Designing a nanobody against a tail terminator

The target is a tail terminator protein. Its binding site is a stretch of beta strands with their adjoining loops, and the binder is a nanobody with three variable loops, CDR1 to CDR3.

Target sequence: MEAPITFPDVERLIIDNLKFRSEFAGVEIDNRPAADFDGKRKAVLVSRTGGAWVDDLHLDQPLVELEVYGPDKTAAHALSLLVRTALLQLRGTVYGSAVVHDVVETEAVRWFPDFNRPGANRYRTTVWLALRPVS

Starting nanobody: QVQLQESGGGLVQPGGSLRLSCAASGLTFRINGMSWYRQAPGKERELVATTFSVFDLIQYADSVKGRFTISRDNAKNTVSLQMNSLKPEDTAVYYCNLYAVRGRDEYRYWGQGTQVTVSS

Modelled complex:
């Protein structure tokens, strides 16, 4: 077997894929909030919160949290459901030297108040991915 | 409380075979992924094989591919490692590991280990 494969940044993988989709036009998608973000407009924050990377097995299994904001609760919820669908559609996607083997929802879309942004509309979901090397 | 119990270790000659088993008890949910690790004297613990039922994936360390086979029995919450064509460098304490994700939380559990010795 060759030297271990370097897996891509899963946050960037997700951000890049979502930004290409027309349903997210005008939505801020990043792994950190914009300066002075008040949580009252359409936005998606992508954060890897866990999962293991094991070089000898050539597998990465990131656990990723998605925070979805909108100008009101209905808009945030609707956007969160679009994000959920797009995440599940990552299966089979190639990004750099990796392929997304699978995506599993481990936390369904849920209302999740943002205590740091009064009046913000936030939903959260969590997915667990399996990334394998392109072979 | 989740507990993992390994069994099946022992002394075997080079070229021989052993089958390890790991039984999980105290689970209130399905097993998500189970793995075997090993640690030889003076070395760091290394991953040997893993099975993730959620992803329908099985992976092996390069050093054991073609010789070891991991399998699971979800009804009994048991994972096994069939080790064939054993070599002296396979000598180690073998540990069972359970990895689970529930929501946004991760859980890892370890067994006590079982000794495998490959010697003439």
């Amino acid at each position: 077997m060759e030297a271990p494969i370097t897996f891509p940044d899963v946050e960037r993988l997700i951000i890049d894929n979502l930004k290409f989709r027309s349903e997210f036009a005008g939505v801020e998608i990043d792994n950190r909030p914009a300066a002075d973000f008040d949580g009252k407009r359409k936005a998606v924050l992508v954060s890897r919160t866990g999962g293991a990377w094991v070089d000898d097995l050539h597998l990465d299994q990131p656990l990723v949290e998605l925070e979805v904001y909108g100008p009101d609760k209905t808009a945030a919820h609707a956007l969160s459901l679009l994000v959920r669908t797009a995440l599940l559609q990552l299966r089979g996607t190639v990004y750099g030297s990796a392929v997304v083997h699978d995506v599993v929802e481990t936390e369904a879309v849920r209302w999740f108040p943002d205590f740091n942004r009064p009046g913000a509309n936030r939903y959260r979901t969590t997915v667990w991915l399996a990334l394998r090397p392109v072979s | 409380q989740v507990q993992l119990q390994e069994s099946g270790g022992g002394l075997v000659q080079p070229g021989g075979s052993l089958r390890l088993s790991c039984a999980a008890s105290g689970l209130t949910f399905r097993i998500n992924g189970m793995s075997w690790y090993r640690q030889a004297p003076g070395k760091e613990r290394e991953l040997v094989a893993t099975t993730f039922s959620v992803f329908d994936l099985i992976q092996y360390a390069d050093s054991v591919k073609g010789r070891f086979t991991i399998s699971r029995d979800n009804a009994k919450n048991t994972v096994s490692l069939q080790m064939n064509s054993l070599k002296p460098e396979d000598t180690a304490v073998y540990y069972c590991n359970l990895y689970a994700v529930r929501g946004r939380d991760e859980y890892r559990y370890w067994g006590q280990g079982t000794q495998v010795t490959v010697s003439s």

All structures and outcomes here come from computer prediction, so real binding may differ. Numbering runs sequentially along each chain, not by an antibody scheme. Every substitution is in the nanobody, and each mutant is made from and compared with the baseline, the best design so far.

Nanobody F55, in CDR2, lies against target D102, V104, W128, L129 and A130, and its backbone hydrogen-bonds to target H101. Which binds more strongly, F55->L or the baseline? The baseline, by a large predicted margin. Leucine keeps only target D102 and W128, probably because it cannot cover this broad patch as a flat ring does.

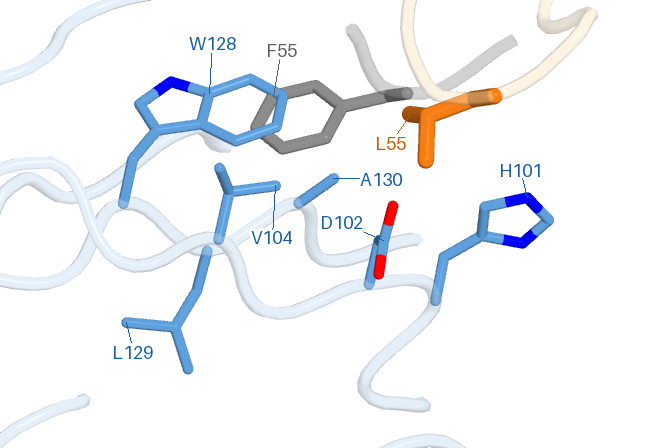
F55->L near target H101, D102, V104 and W128 to A130, with the old side chain gray, the new one orange and target residues blue. Only one of the repeated predictions is pictured each time, with dashes for its possible hydrogen bonds; the text counts only contacts that most of the models share.

Nanobody G33, in CDR1, has no consistent contact with the target. Is G33->S favourable or unfavourable? Favourable, the model predicts, and it enters the baseline. Serine makes no consistent contact either, so the contacts leave the gain unexplained.

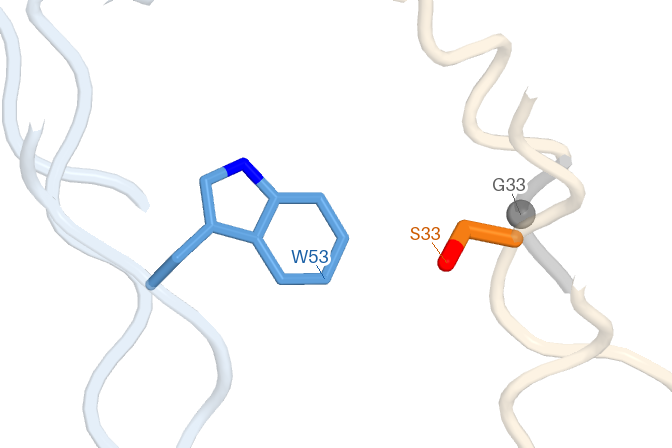
G33->S near target W53.

In CDR2, V54 touches target V104 and W128, while in CDR3 the backbone of G103 hydrogen-bonds to that of target T106. Does V54->I + G103->P cost any binding? Yes, the predicted loss is large. The model cannot place this mutant reliably. Proline lacks a backbone NH and could spoil the pairing with the target strand, but either substitution may be responsible.

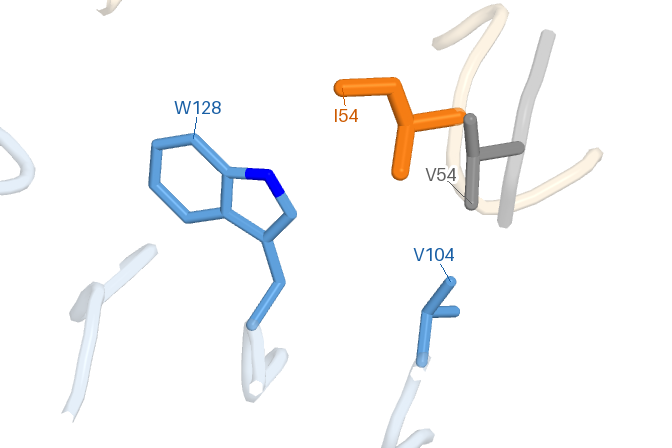
V54->I beside target V104 and W128.

R104, in CDR3, forms a salt bridge with target E65 and rests against target R124 despite their like charges. How does R104->Y rank against the baseline? It is predicted to bind far more weakly. Tyrosine still meets target R124 but loses the salt bridge, suggesting that the charge pair outweighs the nearby repulsion.

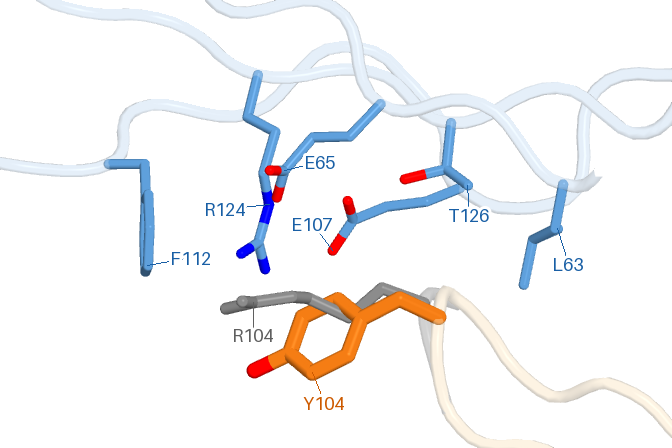
R104->Y among target L63, E65, R124 and their neighbours.

Y99, also in CDR3, leans on target W128. Is Y99->D + R104->S, which again replaces the partner of target E65, favourable or unfavourable? Strongly unfavourable in the prediction. No dependable binding arrangement emerges. Losing the salt bridge and putting a charge beside tryptophan could both hurt, and their shares cannot be separated.

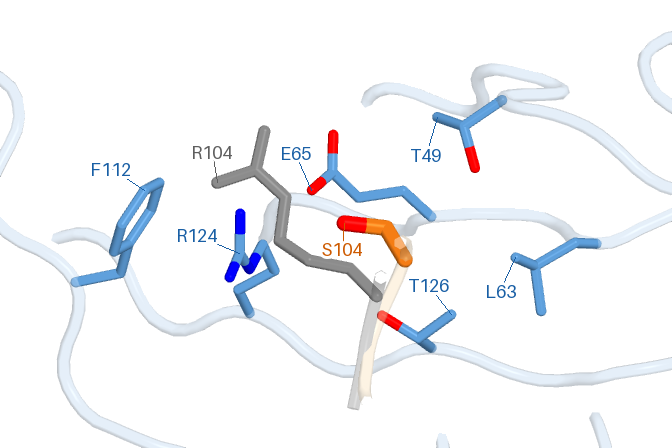
R104->S near target L63, E65, R124 and T126.

Nanobody G103 pairs with target T106, and E106, in CDR3, touches target G50 and L63 and hydrogen-bonds to the backbone of target G51. Is there a price for G103->I + E106->D? Yes, much of the predicted binding goes. The mutant's placement is uncertain. Isoleucine might crowd the strand pairing, or aspartate might fall short of its partner.

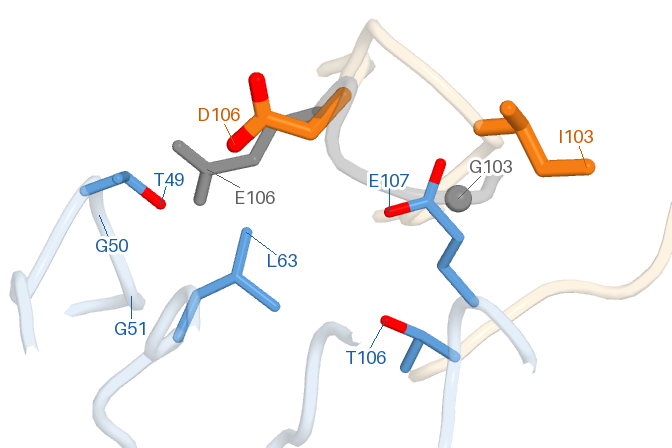
G103->I + E106->D laid onto the baseline's pose, near target T49 to G51, L63, T106 and E107.

Nanobody V54 sits against target V104 and W128. Which is the stronger binder, V54->M or the baseline? The baseline is expected to be stronger. Methionine reaches the same two residues, so its longer, more flexible chain may add an ordering cost for no new contact.

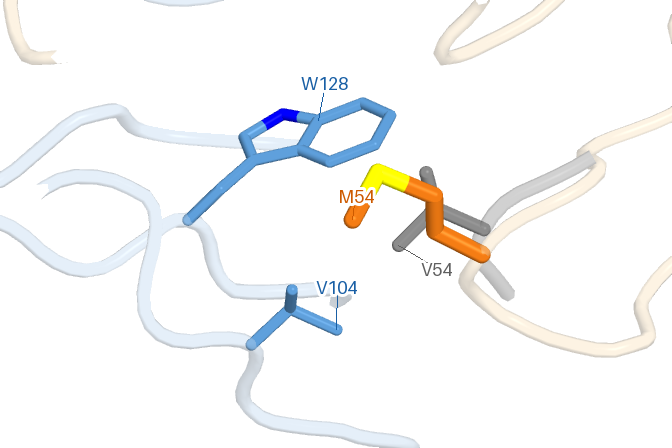
V54->M beside target V104 and W128.

Along CDR2 from V54 and its partners, target V104 and W128, nanobody L57 touches target L59 and H101. Does V54->I + L57->F help or harm? It harms predicted binding greatly. Isoleucine keeps valine's contacts, phenylalanine exchanges target H101 for R132, and nanobody F55 loses target L129. Extra bulk may shift the loop, though neither substitution is isolated.

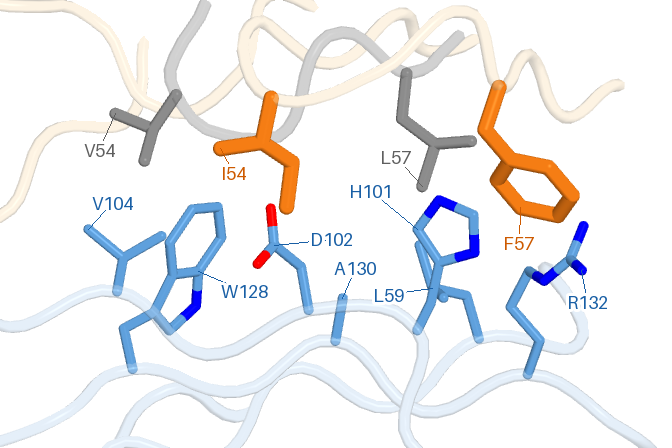
V54->I + L57->F near target L59, H101, V104, W128 and R132.

Nanobody E106 reaches target G50, G51 and L63. Does E106->D alone cost anything? Yes, predicted binding falls steeply. The model finds no convincing complex. The charge is unchanged, so the likely cause is a side chain one carbon too short to reach the backbone of target G51. This could account for the earlier double mutant, leaving the effect of G103->I unknown.

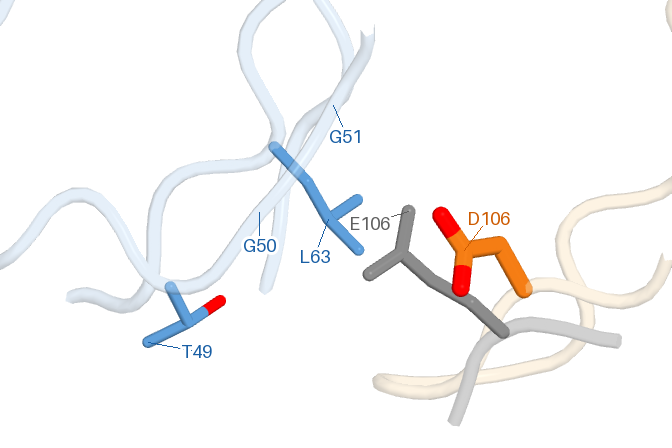
E106->D near target T49, G50, G51 and L63.

Nanobody V54 still contacts target V104 and W128. How does V54->P compare with the baseline? The mutant is predicted to be stronger and becomes the baseline. Proline only grazes target V104, but nanobody I31 now settles against target V104, T106 and W128, while nanobody N32 and L57 loosen from target W128 and L59, respectively. A compact, rigid residue may let CDR1 seat differently.

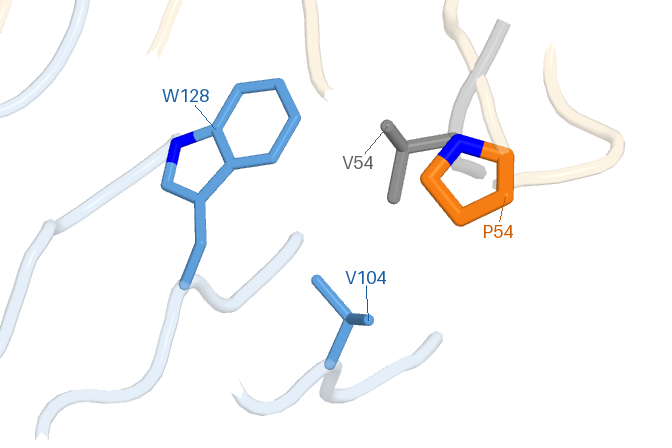
V54->P beside target V104 and W128.

In this baseline, nanobody S33 hydrogen-bonds to target Q61 and touches target W128. Is S33->P favourable or unfavourable? Very unfavourable, according to the model. Proline keeps target W128 but loses the hydrogen bond, and despite some new contacts elsewhere, nanobody I31 loses target T106 and nanobody Y99 its bond to target G51. Proline's constrained backbone may distort CDR1.

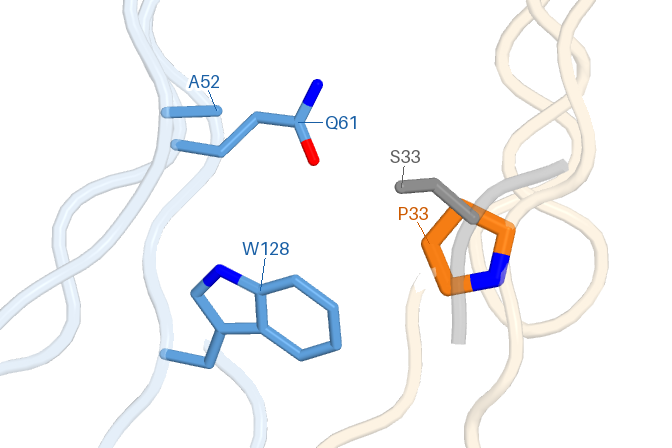
S33->P near target A52, Q61 and W128.

N32, in CDR1, only brushes target W128, and R108, in CDR3, only brushes target G51. Does N32->Y + R108->Q give up any binding? Yes, a great deal is predicted to be lost. The mutant has no trustworthy placement, and such light contacts do not explain why or show which substitution matters.

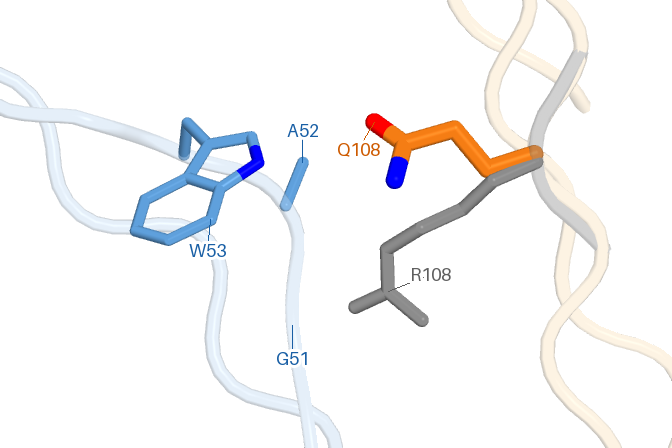
R108->Q, with the mutant laid onto the baseline's pose, near target G51, A52 and W53.

Nanobody I31 rests on target V104, T106 and W128. Which ranks higher, I31->Y or the baseline? The mutant has the stronger predicted binding and is carried forward. Tyrosine keeps all three partners, and nanobody V101 gains target W128, although nanobody F55 loses target V103. The ring probably covers this surface more fully.

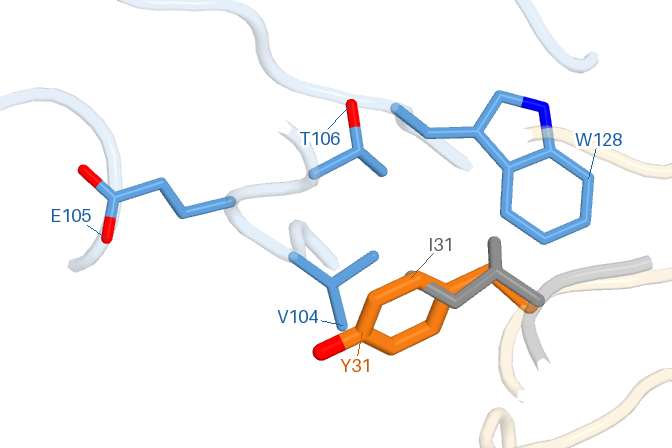
I31->Y near target V104, E105, T106 and W128.

Nanobody S33 hydrogen-bonds to target Q61, and nanobody P54 just reaches target V104. Is S33->L + P54->V good or bad for binding? Good in the prediction, and both join the baseline. Leucine trades the hydrogen bond for contact with target A52, W53 and W128, while valine lightly touches target D102 and V104. Nanobody L47 and T50 also switch to target W53. This hydrophobic cluster plausibly drives the gain, but leucine is never tried alone.

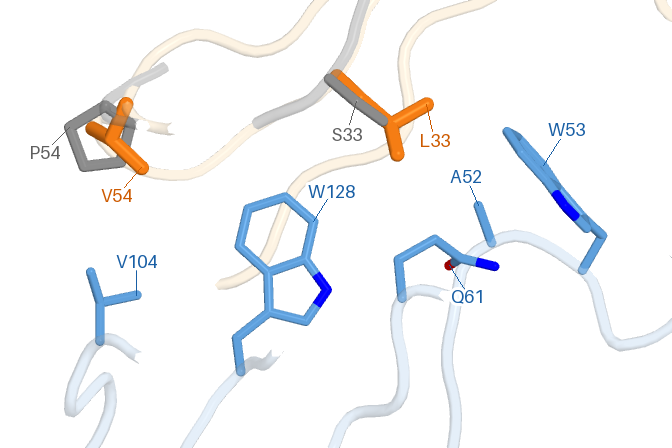
S33->L + P54->V near target A52, W53, Q61, V104 and W128.

Nanobody L57 lies against target L59 and H101. Does L57->S cost anything? Yes, predicted binding drops sharply. Serine hydrogen-bonds to target R132 but abandons both earlier partners, and nanobody L33, L47 and T50 all lose target W53. Leucine's nonpolar bulk seems to hold this side of the interface in place.

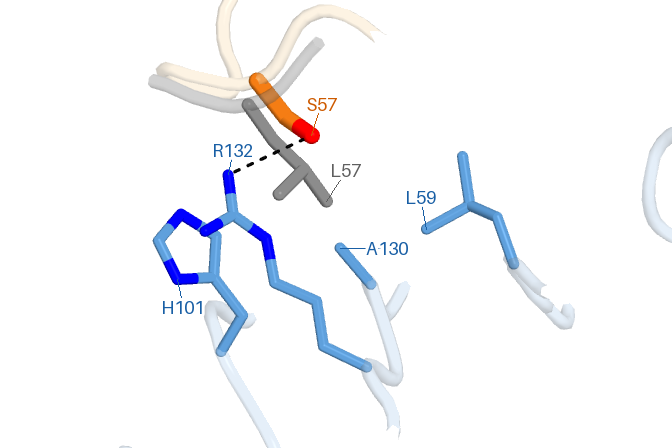
L57->S near target L59, H101, A130 and R132.

The best design differs from the start by I31->Y + G33->L, with position 54 back at valine. It is predicted to bind far better than the starting nanobody, and its modelled interface is confident.

Final nanobody: QVQLQESGGGLVQPGGSLRLSCAASGLTFRYNLMSWYRQAPGKERELVATTFSVFDLIQYADSVKGRFTISRDNAKNTVSLQMNSLKPEDTAVYYCNLYAVRGRDEYRYWGQGTQVTVSS

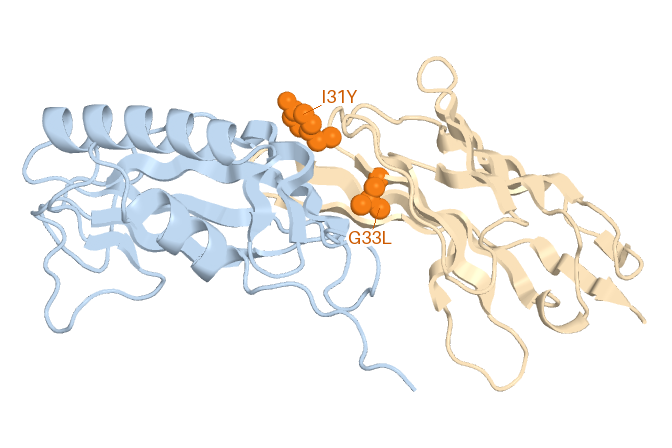
The final complex, with the target pale blue, the nanobody pale orange and the side chains that differ from the start as orange spheres.

The predictions favour nonpolar coverage around target W128. In the nanobody, that means aromatic rings at 31 and 55, alongside the retained F52 and Y99, and probably leucine at 33 reaching target W53. Leucine also suits position 57, against target L59 and H101, while position 54 does best with compact valine or proline. In CDR3, they favour arginine at 104 for target E65 and full-length glutamate at 106 for the backbone of target G51. Glycine at 103 is worth keeping for its pairing with target T106, although it is never changed alone.

The predictions argue against shrinking the side chains at 55, 57 or 106, removing the charge at 104, lengthening the side chain at 54 and placing proline at 33.